The target is a bacterial DUF5615 domain-containing protein.

Target sequence: MTLLVDNQLPLALARYLAANGWDCIHVQDIGLDAVEDRVIWQYAKERGLTIITKDEDFQLFANAQRSIPPQVVWVRLGNCRKVVLLEAFSKILPALRDMLAAGDAVIEIR

Starting minibinder sequence: SKSLETDDPESRQESMVLIALMRIAKEDREKAIILMEKYVEKLRKEGKNDSANRFKNIFVFLLYDEEPDEYDPYSDEEIKEAFEAVFNQ

The two are predicted to dock like this:
């Protein structure tokens, strides 16, 4: 299972997840940091990736498609900073892994 | 869709303590490490081993992170008060 972190979230999140046993990259790592959301969606769909994003557009794409891949992790923490973001993810990583493994199409982080 | 809730008073306190320690680390890394170990040990003695492990893991990761924090969601006074609640008792 490979996670793809959208450009609105910091590179540090992708690196933290990678350091904690996830196969995780950031859109900067693959040169997709300045493209439209639909390009990111199609890239993730073709490769079976899970998108981590703050953008509701990916949730809307998931609802319209009604199948996976891609899966979407929708971060709804507001104007979150790196420390707050890492703290939030650190608490929920086991539950997130279970939900992704179960095939949940959209998982909200609040 | 499914939802995971992450915001609670304990998480806010831990974030504020972590921010305080990272500010100290910019000026005195060794002091920040000593304080981190004290806080981790306090959590373990309280039976909060998962919290202790997470805190240490994030702290160590952030020591090597080159990007500065741009904006803190908490006031300087809130951060100071959280630090003092843990270390000045």

Nothing here is measured: all structures and effects on binding are a model's predictions.

## Variant 1

Q: What do the binder mutations Asp8→His and Asp69→Glu do?

A: Predicted binding is weaker. His8 loses a salt bridge to target Lys91, while Glu69, in another loop, gains one to target Arg81. The loss may outweigh the gain, but neither is tested alone. The starting design remains the parent sequence, on which the next variant is built.

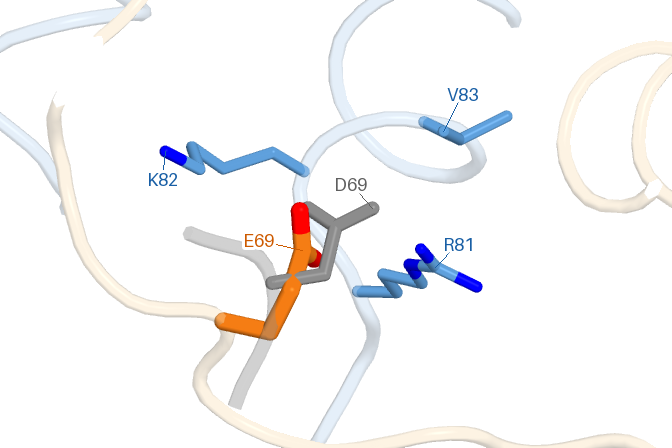
Asp69→Glu, with the old side chain gray, the new one orange, and target Arg81, Lys82 and Val83 blue. Throughout, dashed lines are the polar contacts of just the one model drawn; the description keeps to bonds found in a majority of the models.

## Variant 2

Q: Does Met16→Leu, in the binder's first helix, matter?

A: The prediction is essentially unchanged, so the parent sequence stays. Neither side chain makes lasting contact with the target, which probably explains the tie.

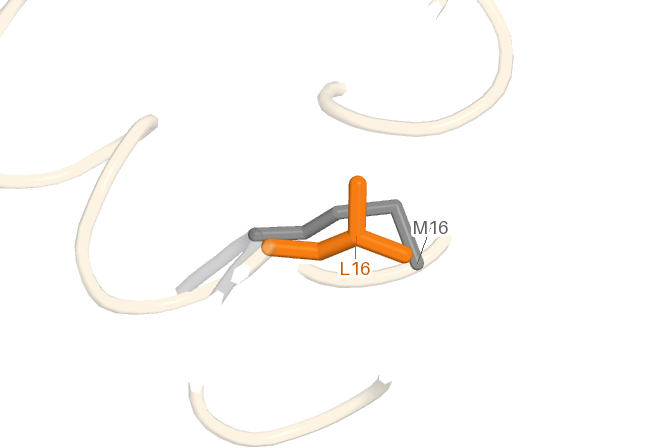
Met16→Leu, with no target residue near enough to draw.

## Variant 3

Q: How does Phe61→Tyr fare in the binder's third helix?

A: It is disfavored by the calculation and dropped. Phe61 rests against target Ala12, Arg15, Tyr16 and Leu86. Tyrosine adds a hydrogen bond to the Ala12 backbone but leaves Arg15. That bond may not repay the cost of taking a hydroxyl out of water.

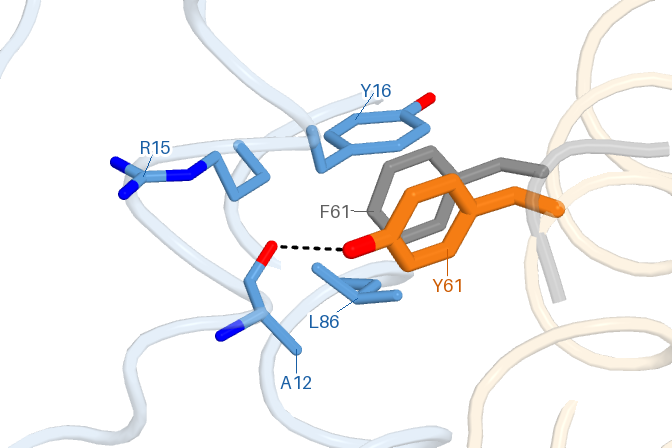
Phe61→Tyr among target Ala12, Arg15, Tyr16 and Leu86.

## Variant 4

Q: What follows from the binder loop mutations Asp72→Ser and Pro73→Asp?

A: Predicted binding is stronger, and both enter the parent sequence. Ser72 gives up a salt bridge to target Arg81, and residue 73 shifts from target Val84 to Cys80. These contacts do not explain the gain.

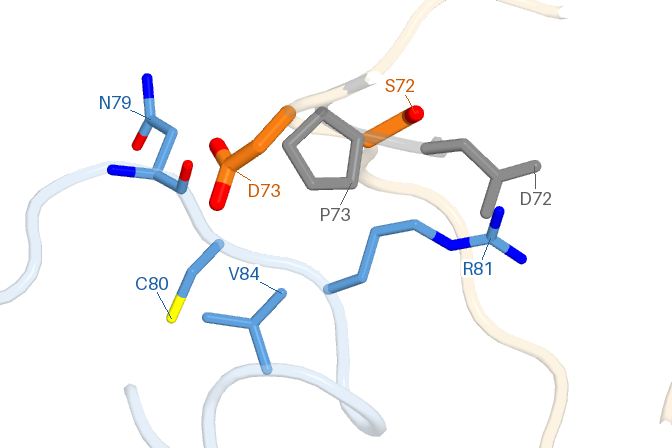
Pro73→Asp and Asp72→Ser beside target Asn79, Cys80, Arg81 and Val84.

## Variant 5

Q: What about a bigger ring on the binder, Phe61→Trp?

A: The calculation strongly disfavors it, so Phe61 stays. Tryptophan keeps target Arg15 and Tyr16 and reaches Ala19, but loses Ala12 and Leu86. It appears too bulky to sit where phenylalanine spans two target helices.

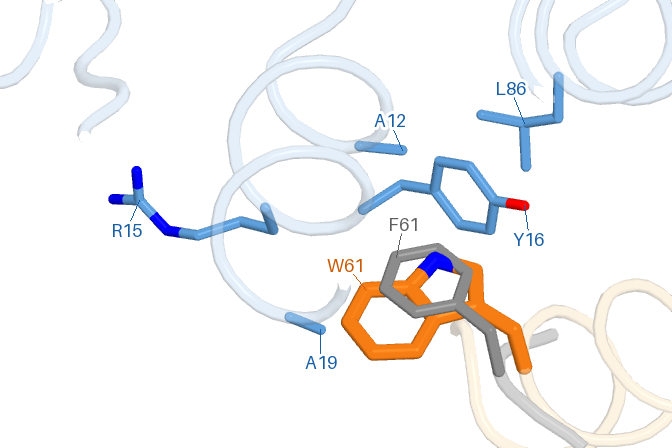
Phe61→Trp with target Ala12, Arg15, Tyr16, Ala19 and Leu86.

## Variant 6

Q: How does the binder respond to Ser1→Asp, Asn57→Gly and Asp73→Leu?

A: Predicted binding is much weaker, and none is kept. Residue 1 loses target Val106 and a hydrogen bond to Glu108, which may repel aspartate. Gly57 drops a hydrogen bond to target Tyr16 and could loosen its own helix. Leu73 leaves target Cys80. Any of these might contribute.

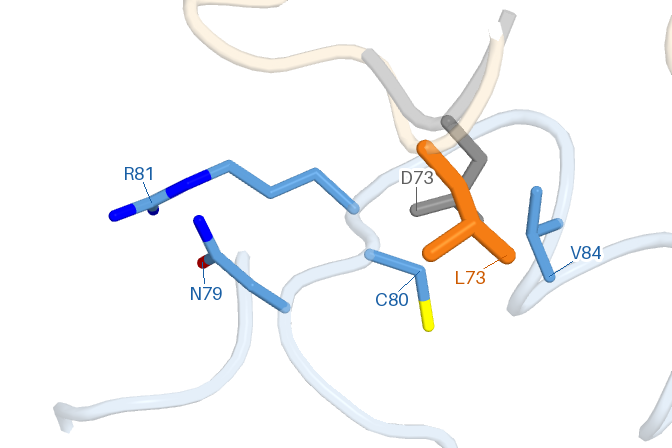
Asp73→Leu near target Asn79, Cys80, Arg81 and Val84.

## Variant 7

Q: What happens with Thr6→Ser and Ser15→Tyr in the binder?

A: The pair is strongly disfavored by the calculation and discarded. Ser6 keeps threonine's hydrogen bonds but, lacking its methyl, loses target Ile92. On the first helix, Tyr15 lies against target Val84 and Glu87, which serine only grazes. Lost packing or added bulk could be responsible.

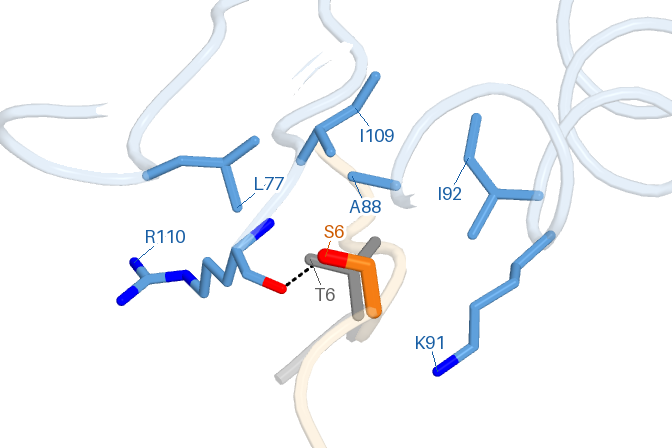
Thr6→Ser near target Ala88, Lys91, Ile92 and Arg110.

## Variant 8

Q: How do binder Thr6→Val and Phe61→Tyr combine?

A: They give weaker predicted binding, and the parent sequence stands. Val6 adds hydrophobic contact with target Leu77 and Ile109 but cannot make threonine's side-chain hydrogen bond to the Arg110 backbone. Tyr61 bonds to the backbone of target Ala12 and Tyr16. Since tyrosine is already disfavored alone, valine's own effect is uncertain.

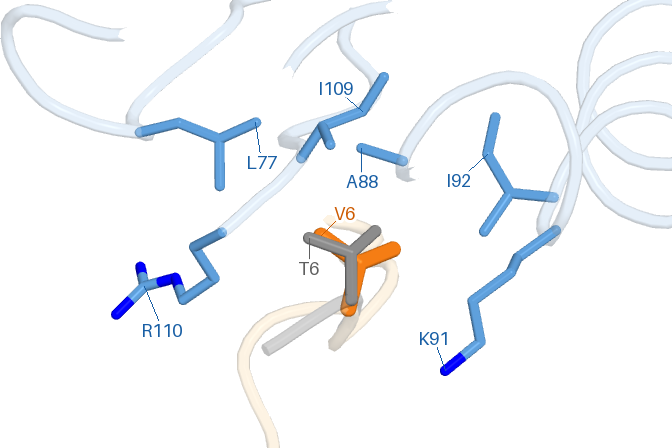
Thr6→Val with target Leu77, Ala88, Ile92, Ile109 and Arg110.

## Variant 9

Q: What does Pro68→Glu do in a binder loop?

A: It is favored by the calculation and joins the parent sequence. Proline only brushes target Lys82, and glutamate has no stable partner, although binder Asp73 gains contact with target Arg81. Removing proline may let the loop settle differently; contacts at position 68 offer no explanation.

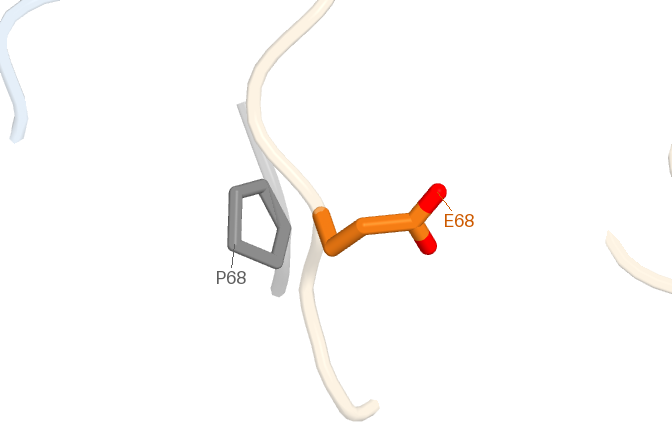
Pro68→Glu, with no target residue close enough to show.

## Variant 10

Q: Where do Arg54→Val and Ser72→Glu leave the binder?

A: Predicted binding is about the same, and neither is adopted here. In the third helix, Val54 keeps target Ser90 but loses Lys91, while Glu72 makes fuller contact with target Arg81. The effects may be small or may cancel.

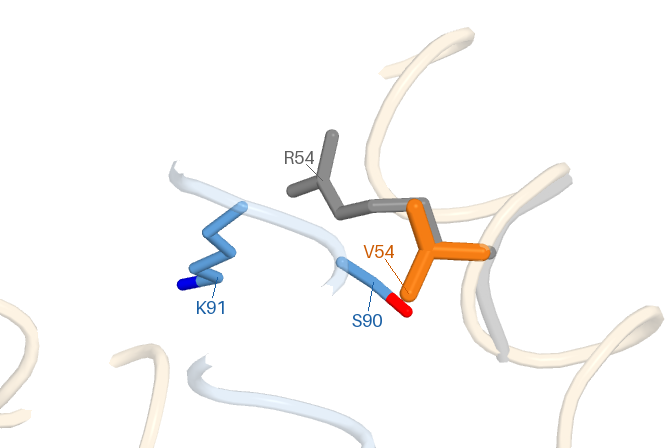
Arg54→Val beside target Ser90 and Lys91.

## Variant 11

Q: What comes of binder Lys2→Leu with Glu67→Met?

A: Predicted binding becomes much weaker, so both are dropped. Leu2 preserves the binder strand's backbone bonds and its contact with target Met99, but loses the salt bridge to target Asp104. Met67 loses a backbone hydrogen bond to target Lys82. Either polar link may matter.

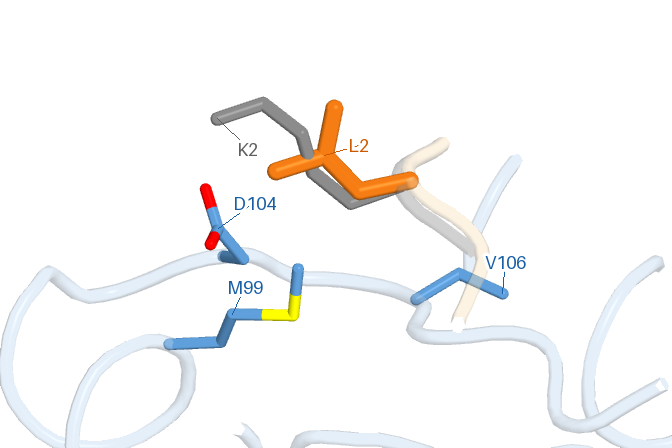
Lys2→Leu with target Met99, Asp104 and Val106.

## Variant 12

Q: How does the binder fare with Thr6→Ile and Asp8→Ala?

A: The calculation strongly disfavors this variant, leaving the parent sequence in place. Ile6 trades target Ala88 for Ile109 and has no hydroxyl to offer the Arg110 backbone. Ala8 loses the salt bridge to target Lys91. Both losses echo earlier setbacks, suggesting that this loop relies on polar groups.

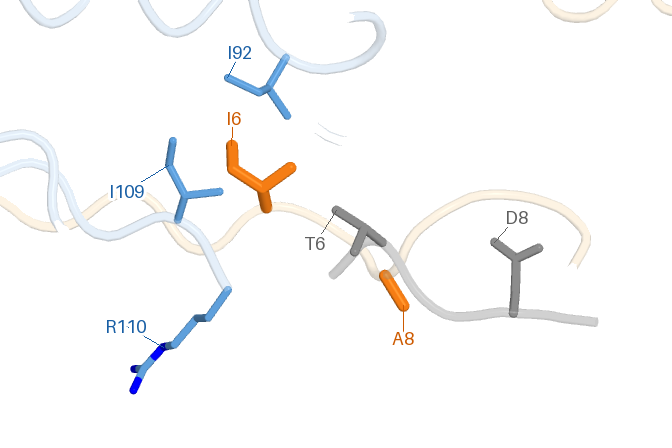
Thr6→Ile and Asp8→Ala, with the old binder overlaid on the new pose, near target Ile92, Ile109 and Arg110.

## Variant 13

Q: What is the effect of Leu62→Thr in the binder's third helix?

A: Predicted binding is weaker, and leucine stays. Leu62 reaches target Lys82 and Leu86, whereas threonine meets only Val83. The shorter, polar side chain probably covers this patch less well, and it is also less suited to a helix.

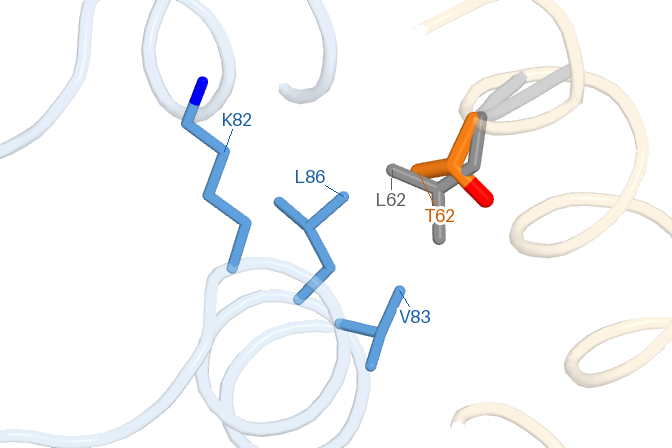
Leu62→Thr facing target Lys82, Val83 and Leu86.

## Variant 14

Q: What if the binder takes Lys2→Gly, Asp69→Trp and Asp73→Trp?

A: The set is strongly disfavored by the calculation and rejected. Gly2 retains its backbone bonds but loses target Met99 and Asp104. Trp69 moves to target Pro10, and Trp73 meets Leu77, Asn79 and Val84. Both forfeit the aspartates' hydrogen bonds to the target backbone, and the new packing apparently cannot offset the combined losses.

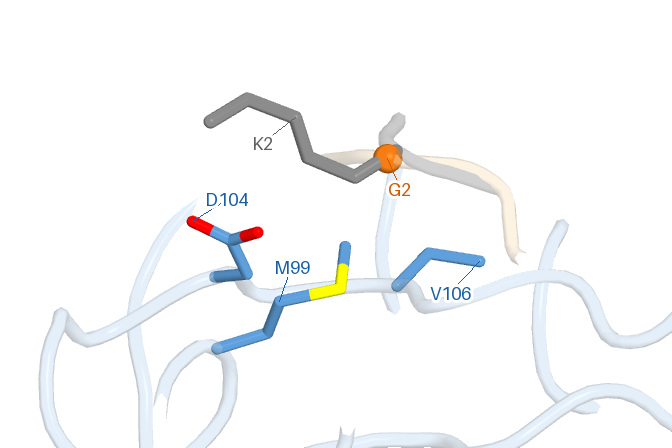
Lys2→Gly beside target Met99, Asp104 and Val106.

## Variant 15

Q: How do binder Leu4→Ile, Thr6→Val and Phe61→Tyr behave together?

A: Much weaker predicted binding rules them out. Ile4 touches the same target residues as leucine, Val6 again lacks the side-chain bond to target Arg110, and Tyr61 again bonds to target Ala12. The drop exceeds that of variant 8, perhaps because of isoleucine's shape, but the parent sequence also differs.

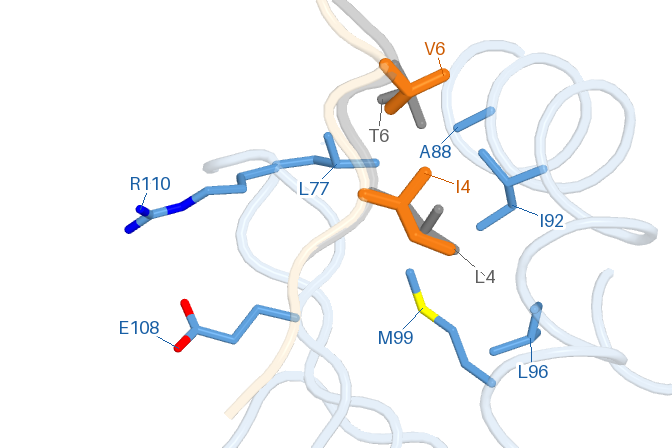
Leu4→Ile and Thr6→Val near target Ala88, Ile92, Leu96, Met99 and Arg110.

## Variant 16

Q: What do Glu5→Asp, Glu14→Phe and Ser72→Glu do for the binder?

A: Predicted binding is stronger, and all three enter the parent sequence. Asp5 turns simple contact with target Arg110 into a salt bridge. Phe14 lies against target Glu87, replacing a negative charge that probably repels it. Glu72 only skims target Asn79 and Arg81. The first two changes are plausible causes, but neither is isolated.

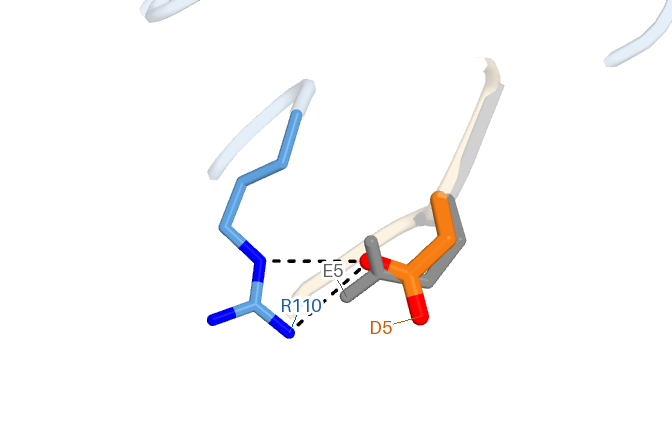
Glu5→Asp next to target Arg110.

## Variant 17

Q: What results from binder Arg54→Gly and Phe61→Ile?

A: The pair is disfavored by the calculation and not kept. In this parent sequence, Arg54 forms a salt bridge with target Glu87 and a hydrogen bond with Ser90, and glycine loses both. Ile61 keeps target Ala12, Arg15 and Tyr16 but misses Leu86. Either mutation could account for the decline.

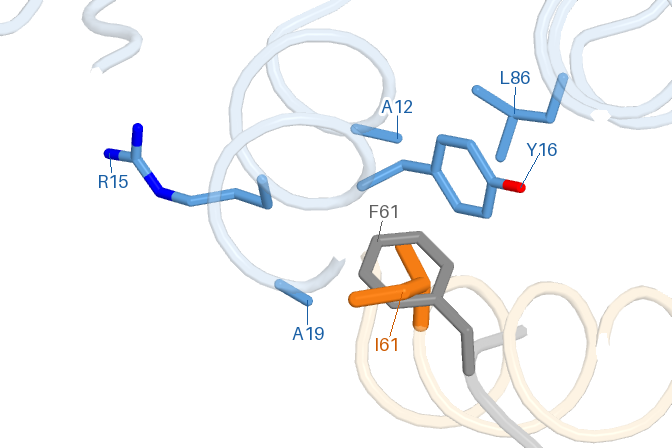
Phe61→Ile with target Ala12, Arg15, Tyr16, Ala19 and Leu86.

## What the predictions favor

The best design is variant 16, with much stronger predicted binding than the start. It carries Glu5→Asp, Glu14→Phe, Pro68→Glu, Asp72→Glu (by way of serine) and Pro73→Asp.

Final sequence: SKSLDTDDPESRQFSMVLIALMRIAKEDREKAIILMEKYVEKLRKEGKNDSANRFKNIFVFLLYDEEEDEYEDYSDEEIKEAFEAVFNQ

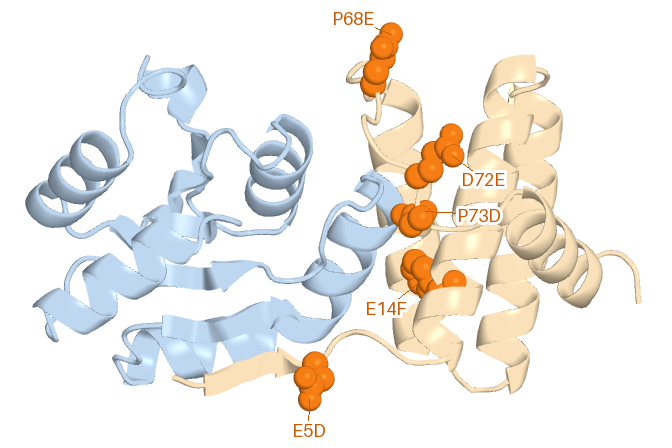
The final complex, with the target pale blue, the binder pale orange and side chains that differ from the start as orange spheres.

The predictions favor a binder strand paired with the target backbone from Val106 to Arg110. Along it, Lys2 and Asp5 meet opposite charges on target Asp104 and Arg110, and Leu4 covers the hydrophobic patch around target Ile92, Leu96 and Met99. Just beyond, binder Thr6 supplies both hydroxyl and methyl, and Asp8 pairs with target Lys91. These preferences are inferred from combined mutations.

On the binder's helices, single mutations support phenylalanine at 61 and leucine at 62, both against target Leu86. An uncharged residue at 14 seems to suit target Glu87, and an acidic binder loop from 67 to 73 suits the region around target Arg81 and Lys82.

The predictions argue against enlarging the ring at binder position 61, putting a small polar residue at 62, or trading the strand's and loops' salt bridges and hydrogen bonds for hydrophobic bulk.